The target was a muconolactone isomerase domain-containing protein from Bacteroidota.

Target sequence: MDSMKKFQVTIHFEMDDEFMSLVPSHRVYIDTLIEKGIIDQYVVSMETQRVWITFTAQDKTEIEEYLVKSPIHRYWTYEIDELFIYDGQHYRLPAVQLN

Starting nanobody, numbered sequentially along the chain: DVQLVESGGGLVQAGGSLRLSCAASGFTFKYNSMYWGRQAPGKGREWVSDINKDGSLKYYASSVKGRFTISRDNAKNTLYLQMNNLKPEDTALYYCVKEDTPSSRSRKVWGQGTQVTVSS

Modelled complex:
Amino acid sequence: MDSMKKFQVTIHFEMDDEFMSLVPSHRVYIDTLIEKGIIDQYVVSMETQRVWITFTAQDKTEIEEYLVKSPIHRYWTYEIDELFIYDGQHYRLPAVQLN
Amino acid sequence: DVQLVESGGGLVQAGGSLRLSCAASGFTFKYNSMYWGRQAPGKGREWVSDINKDGSLKYYASSVKGRFTISRDNAKNTLYLQMNNLKPEDTALYYCVKEDTPSSRSRKVWGQGTQVTVSS
């Protein structure tokens, strides 16, 4: 059984007239993956039309299977990188031990 | 080499039907999601329909839903688009497209296209 790893997906997208009508259902799908702990972080730049997604998964094939289920997947060109270090300010300290 | 060869386009009157085919070679067809895109004169490309590798997930643009049906035959390495109740606004060059995802980078590979012209 392979251990879970962290991956960064870098996505470029270009919109057509229908794209924005698909965004609500895409967001529901993304929110589901976040709730399941599959997506760790979902970040979008409208400035450069990029999305960065951090996944917890066993391999890149599993990530591609998640990506294809998005209703806006057809608008994407993406790269997947396995991450060596994953760090950030998402941690909250417990309030229990104040002494 | 990857080759995607579309066929089945032509001139048809509004309300008519056409069936497009895409013969695929140079890759393992059954492992790939496949797409139909189109480009009308003077407009950008837009997605029409797509289908995942085993056909369990299909998508249709709202402008074609209920009129077009995507299918695939993995034994024949062929993608299909059945187009019913055609309208003049369906006039476009129709492209077969595959996702190419070697190792670490995706890209789309497009065929040469087949012309569909719908007269009023």

All structures and binding effects described here were predicted by computation, not measured in a laboratory.

The first mutant, Y59D/R107H, was likely a large setback from the starting sequence, which served as the initial working design. The binder's Tyr59, in CDR2, had rested against target Leu22 and Arg74, while Arg107 in CDR3 had only grazed target Thr77. The mutant could not be placed reliably on the target. Replacing an aromatic ring with a short, charged side chain plausibly removed useful packing, although the effects of the two mutations could not be separated.

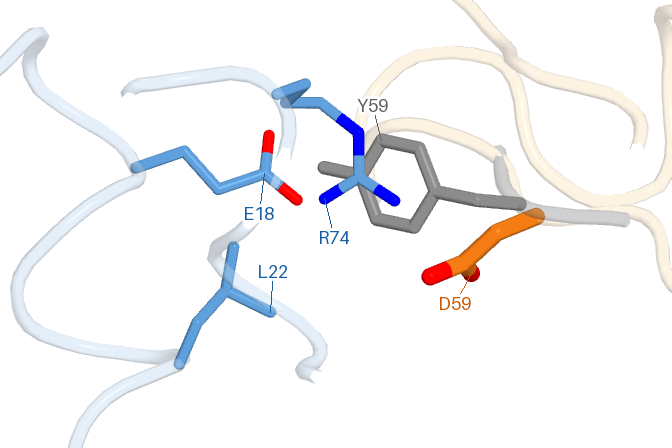
Y59D overlaid on the working design's pose, with the old side chain in gray, the new one in orange and target Glu18, Leu22 and Arg74 in blue. Here and below, any dashes link polar atoms that lie close in one sampled model; the text counts only contacts that most of the models share.

The D50L mutant was predicted to associate with the target far less readily than the working design. Asp50 in CDR2 had formed a salt bridge with target Arg74. Leucine has a similar branched shape but no charge to offer an arginine, and no dependable binding mode emerged. This suggested that the charge pair was an important anchor.

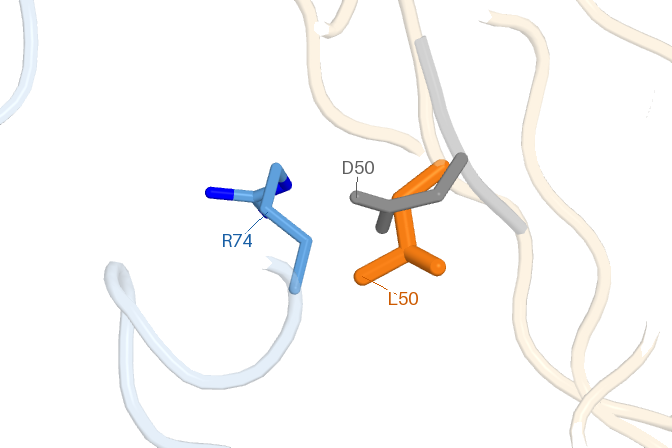
D50L superimposed on the working design's pose, beside target Arg74.

The K108G mutant's predicted affinity sank far below that of the working design. Lys108 in CDR3 had donated a hydrogen bond to the backbone of target Trp76. Glycine has no side chain to reach across the interface and also makes a loop more flexible. Either effect could have explained why the modelled complex became uncertain.

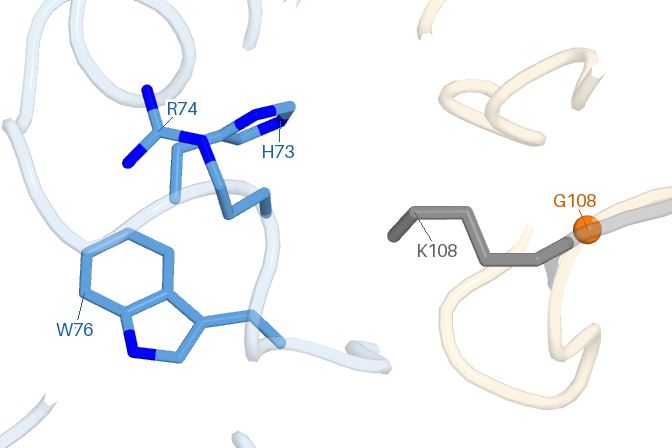
K108G laid onto the working design's pose, with target His73, Arg74 and Trp76.

The takeaway for Y35I/Y59H was that computed binding deteriorated sharply. Tyr35 in CDR1 had hydrogen-bonded to target His73 and, like the binder's Tyr59, had lain against target Arg74. Isoleucine cannot supply that hydrogen bond, and histidine offers a smaller, more polar ring than tyrosine. The pair probably disrupted the aromatic surroundings of the arginine, but there was no trustworthy structure to confirm this, and neither mutation could be singled out.

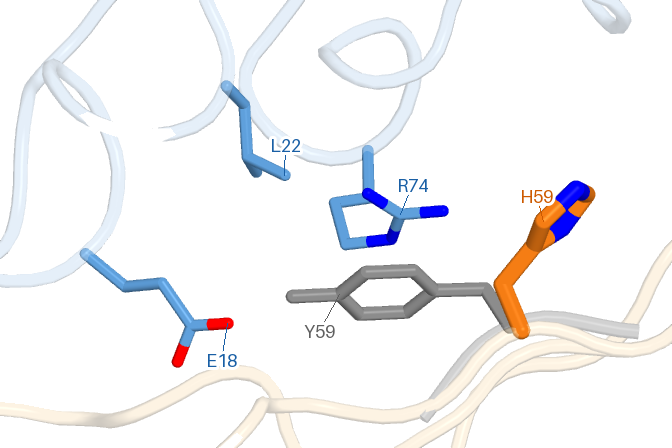
Y59H overlaid on the working design's pose, with target Glu18, Leu22 and Arg74.

Under S103I, predicted affinity for the target went down steeply. Ser103 in CDR3 had made no persistent contact with the target, and the mutant's position on the target was unresolved, so the contacts did not explain the loss. One possibility was that a bulky, branched hydrophobe suited this part of the loop poorly.

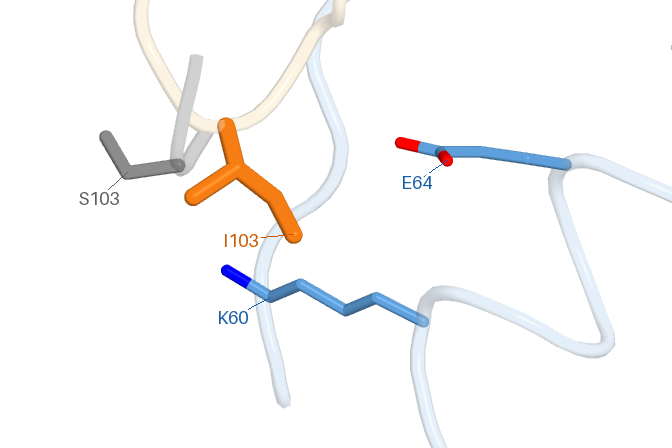
S103I superimposed on the working design's pose, with target Lys60 and Glu64.

S106A was likely a major step backward. Ser106 in CDR3 had sat against target Tyr78, pairing with it backbone to backbone and also hydrogen-bonding to its backbone through the serine hydroxyl. Alanine lacks only that hydroxyl, yet the mutant gave no convincing complex. The small polar group therefore appeared to help fasten the loop to the target's strand.

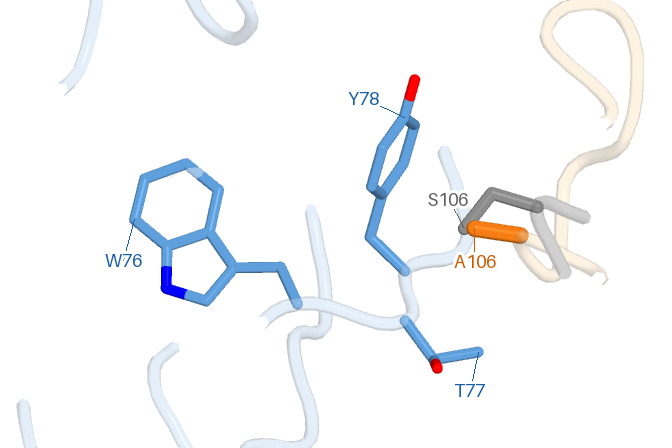
S106A laid onto the working design's pose, with target Trp76, Thr77 and Tyr78.

The P102Y/S104G mutant was predicted to associate far more readily than the working design. Neither proline nor tyrosine at CDR3 position 102 made a lasting target contact, and Gly104 kept the backbone hydrogen bond that Ser104 had made with target Ile80. The gain appeared next door, where the binder's Arg105 formed a salt bridge with target Asp81. Removing a rigid proline and adding a flexible glycine may have let the loop settle better along the strand, though neither mutation was tested alone. Both were carried into the working design.

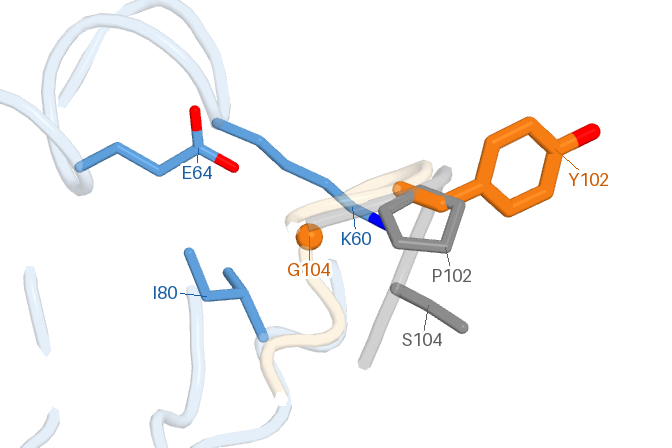
P102Y and S104G, shown with target Lys60, Glu64 and Ile80.

The S103D mutant's predicted affinity rose above that of the new working design. In that design, the binder's Ser103 had just brushed target Lys60, which lies on a helix. Aspartate turned this marginal contact into a salt bridge, adding a complementary charge with little extra bulk. That was the likely source of the gain, and S103D joined P102Y/S104G in the working design.

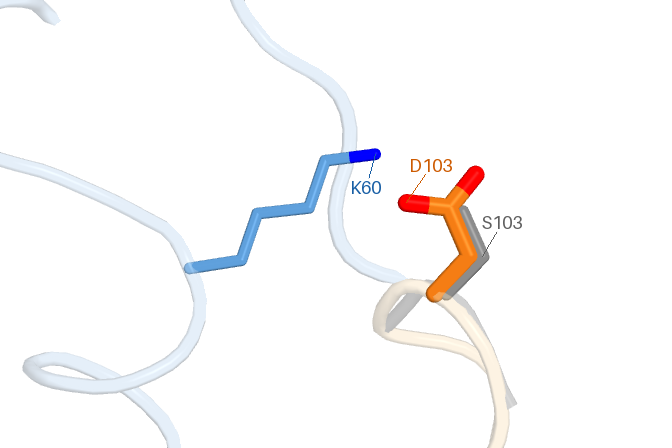
S103D, shown with target Lys60.

For D103V, the upshot was that modelled binding deteriorated greatly. Valine made only glancing contact with target Lys60, so the salt bridge was gone. The binder's Arg105 also lost its salt bridge to target Asp81 and its hydrogen bond to the Ile80 backbone, and the binder's Ser106 lost its side-chain bond to the target Tyr78 backbone. Taken with S103I, this suggested that a branched hydrophobe here disturbed the neighboring stretch of CDR3. Asp103 was retained.

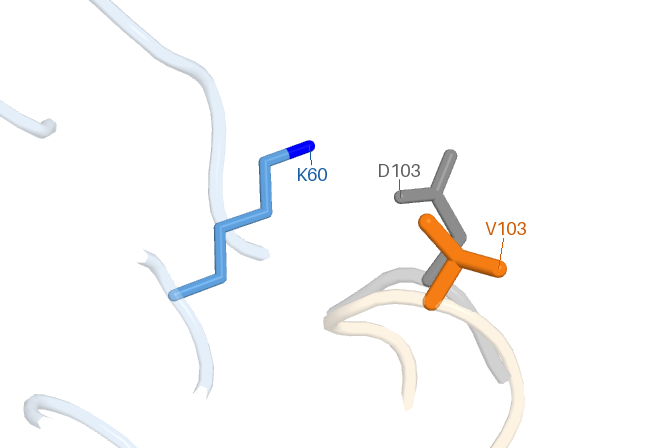
D103V, shown with target Lys60.

Under D50Y/Y59F, expected affinity went far down. At CDR2 position 50, tyrosine gave up the salt bridge to target Arg74 and leaned on target Val68 instead. The binder's Phe59 only skimmed target Val68 and Arg74, where Tyr59 had packed against Leu22 and Arg74. Framework residues Glu46 and Trp47 lost their contacts with target Asp16, and the binder's Arg105 lost its bond to the target Ile80 backbone while gaining a salt bridge to Glu79. The new contacts evidently did not compensate. Losing the charge at position 50 was a plausible cause, given D50L, but Y59F may also have contributed.

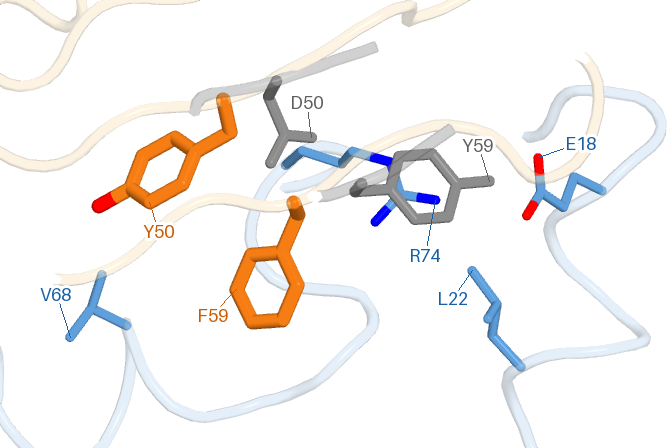
D50Y and Y59F, shown with target Glu18, Leu22, Val68 and Arg74.

Y59D/K108I was likely a severe setback. In the working design, Lys108 lay against target Arg74 and hydrogen-bonded to the backbones of Arg74 and Trp76. Isoleucine keeps hydrocarbon bulk but has no amino group for those bonds, while aspartate at binder position 59 removed the ring that had covered target Leu22 and Arg74. No reliable arrangement of the two proteins was found, and either mutation could have been responsible.

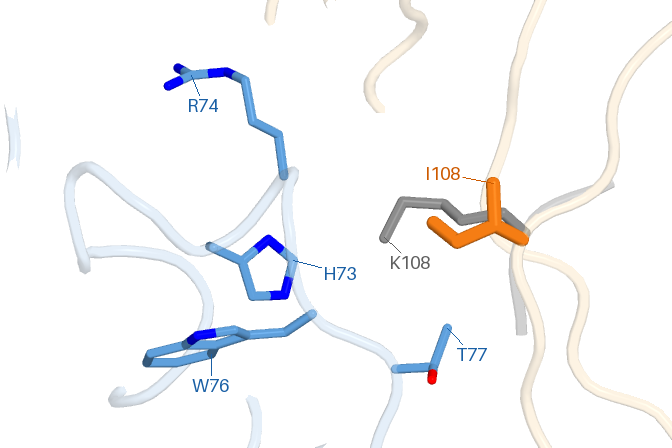
K108I overlaid on the working design's pose, with target His73, Arg74, Trp76 and Thr77.

The L57E mutant was predicted to associate about as readily as the working design. Neither leucine nor glutamate at this CDR2 position engaged the target consistently. Elsewhere, the binder's Trp47 and Ala61 gained packing against target Glu18, while target Arg74 lost its packing with binder Tyr59 and the hydrogen bonds to its backbone from binder Trp47 and Lys108. These shifts may have roughly cancelled, and the working design kept Leu57.

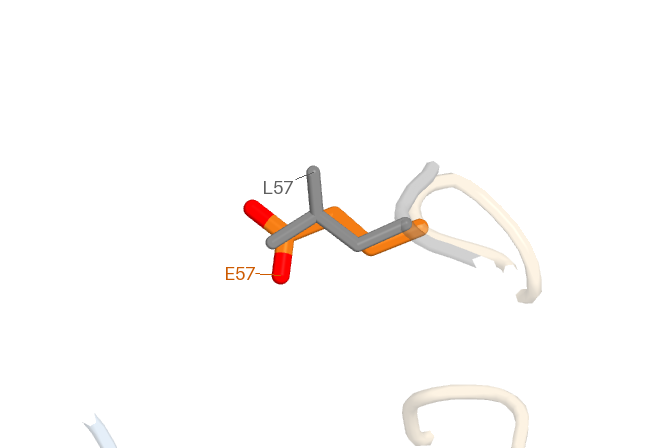
L57E, with no target residue near enough to be drawn.

The D103F/S106L mutant's computed affinity fell far below that of the working design. Phenylalanine could not replace the salt bridge from binder Asp103 to target Lys60, and leucine put a larger, nonpolar group where the binder's Ser106 hydroxyl had met the target Tyr78 backbone. The mutant had no well-defined bound structure. Nonpolar single mutations had already fared badly at each position, so both changes probably contributed.

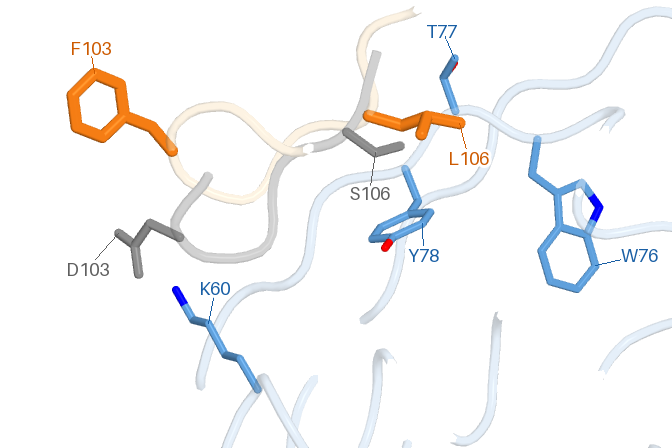
D103F and S106L superimposed on the working design's pose, with target Lys60, Trp76, Thr77 and Tyr78.

The takeaway for K108D was a steep deterioration in predicted binding. The binder's lysine had reached the backbones of target Arg74 and Trp76, where carbonyl oxygens suit a positively charged hydrogen-bond donor. Aspartate is short, negative and unable to donate, and the mutant's placement was doubtful. Together with the glycine and isoleucine mutants, this pointed to a need for lysine's reach and amino group.

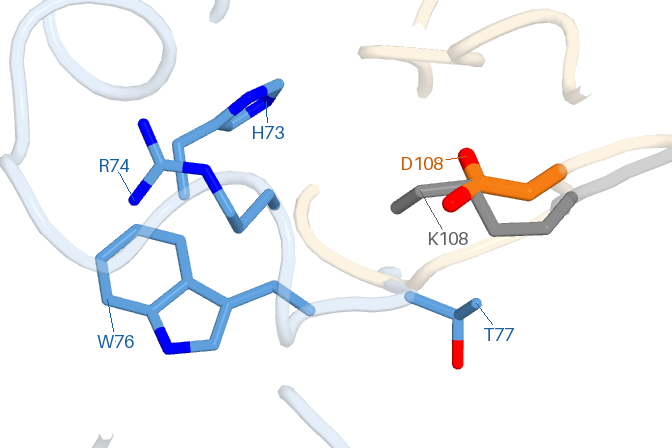
K108D laid onto the working design's pose, with target His73, Arg74, Trp76 and Thr77.

Under S106D, modelled affinity dropped heavily, and no credible complex was obtained. Aspartate is polar, but its carboxylate cannot donate a hydrogen bond to the target Tyr78 backbone as the binder's serine could. It would also bring a charge close to the paired backbones. Polarity alone thus seemed insufficient at this position.

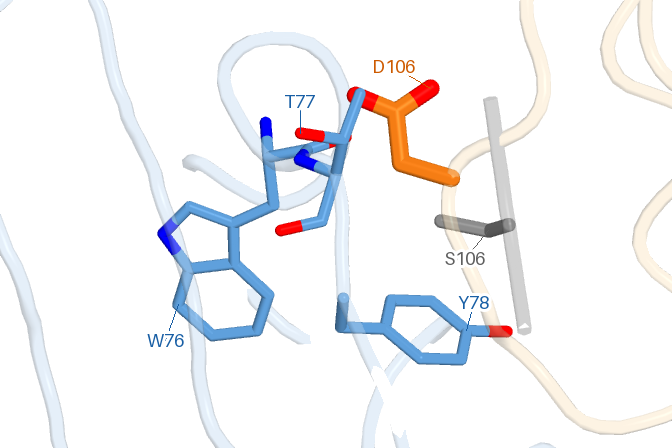
S106D overlaid on the working design's pose, with target Trp76, Thr77 and Tyr78.

G104N/S106N was likely a large loss. The binder's Gly104 and Ser106 had paired through their backbones with target Ile80 and Tyr78, respectively, whereas the mutant could not be positioned with confidence. Asparagine can donate hydrogen bonds, but it may have been too large where the chains ran so close together. Because other changes at position 106 had been damaging on their own, the result said little about G104N.

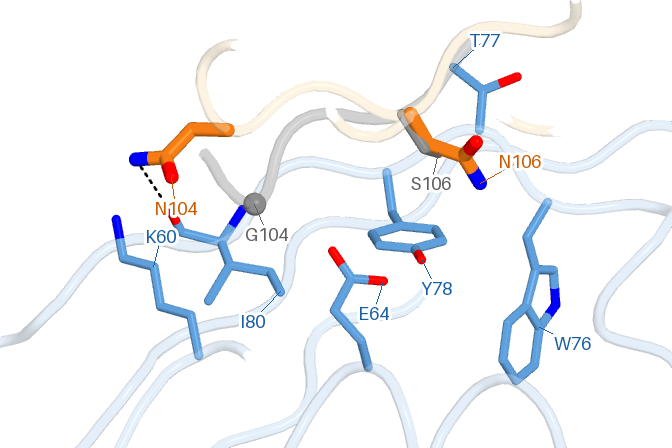
G104N and S106N superimposed on the working design's pose, with target residues including Lys60, Tyr78 and Ile80.

The D50Y/R105S mutant was expected to associate much less readily than the working design. Arg105 in CDR3 had lain along target Glu79, hydrogen-bonded to the Ile80 backbone and formed a salt bridge with Asp81, despite the like charge of target Lys60 nearby. Serine lacks both the length and the charge for that role, and the bound structure became uncertain. D50Y also removed the salt bridge to target Arg74, however, so the cost of R105S itself remained unknown.

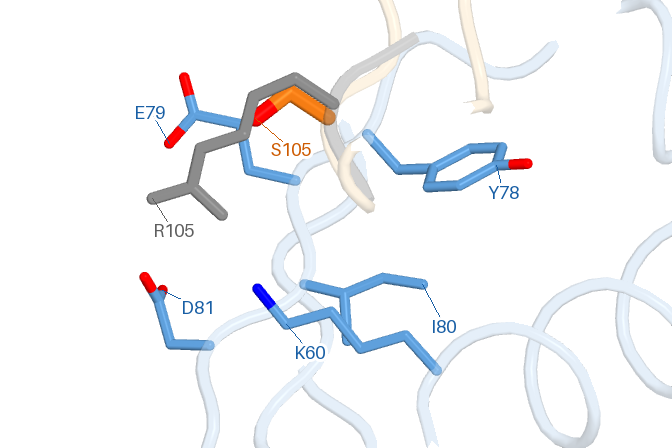
R105S laid onto the working design's pose, with target Lys60, Tyr78, Glu79, Ile80 and Asp81.

The best design overall carried P102Y/S103D/S104G. It was predicted to bind far better than the starting nanobody, and its interface was modelled with moderate confidence.

Final sequence: DVQLVESGGGLVQAGGSLRLSCAASGFTFKYNSMYWGRQAPGKGREWVSDINKDGSLKYYASSVKGRFTISRDNAKNTLYLQMNNLKPEDTALYYCVKEDTYDGRSRKVWGQGTQVTVSS

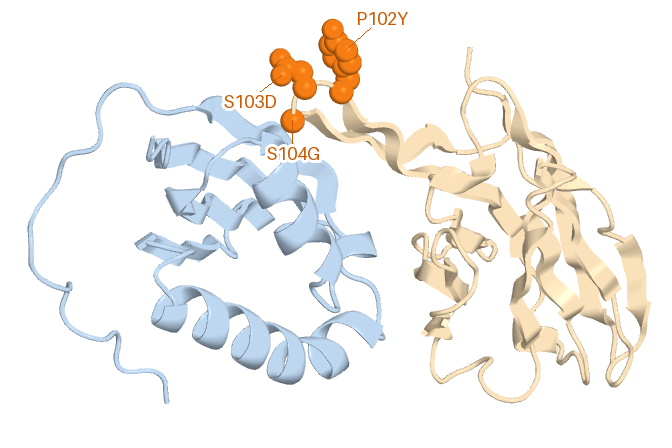
The whole final complex, with the target in pale blue, the binder in pale orange and the side chains that differ from the start as orange spheres.

The predictions favored a binder that surrounded target Arg74 and ran CDR3 along the strand from target Trp76 to Asp81. Around the arginine, this meant an aspartate at binder position 50 and aromatic packing from Tyr35, Trp47 and Tyr59, although none of those rings was tested in isolation. Position 108 called for a long, positive donor such as lysine to reach the target backbone. Further contacts came from binder Glu46 and Trp47 to target Asp16, from binder Ser62 to target Glu18, and from binder Glu99 to target His73.

Along the strand, the preferred CDR3 had Tyr102 and Gly104 as a pair, an aspartate at 103 facing target Lys60, an arginine at 105 reaching target Asp81, and a small hydroxyl-bearing serine at 106 against the target Tyr78 backbone. Binder position 57 tolerated either leucine or glutamate. The predictions argued against hydrophobic side chains at 103, removing the negative charge at 50, and every replacement tried for Ser106 or Lys108.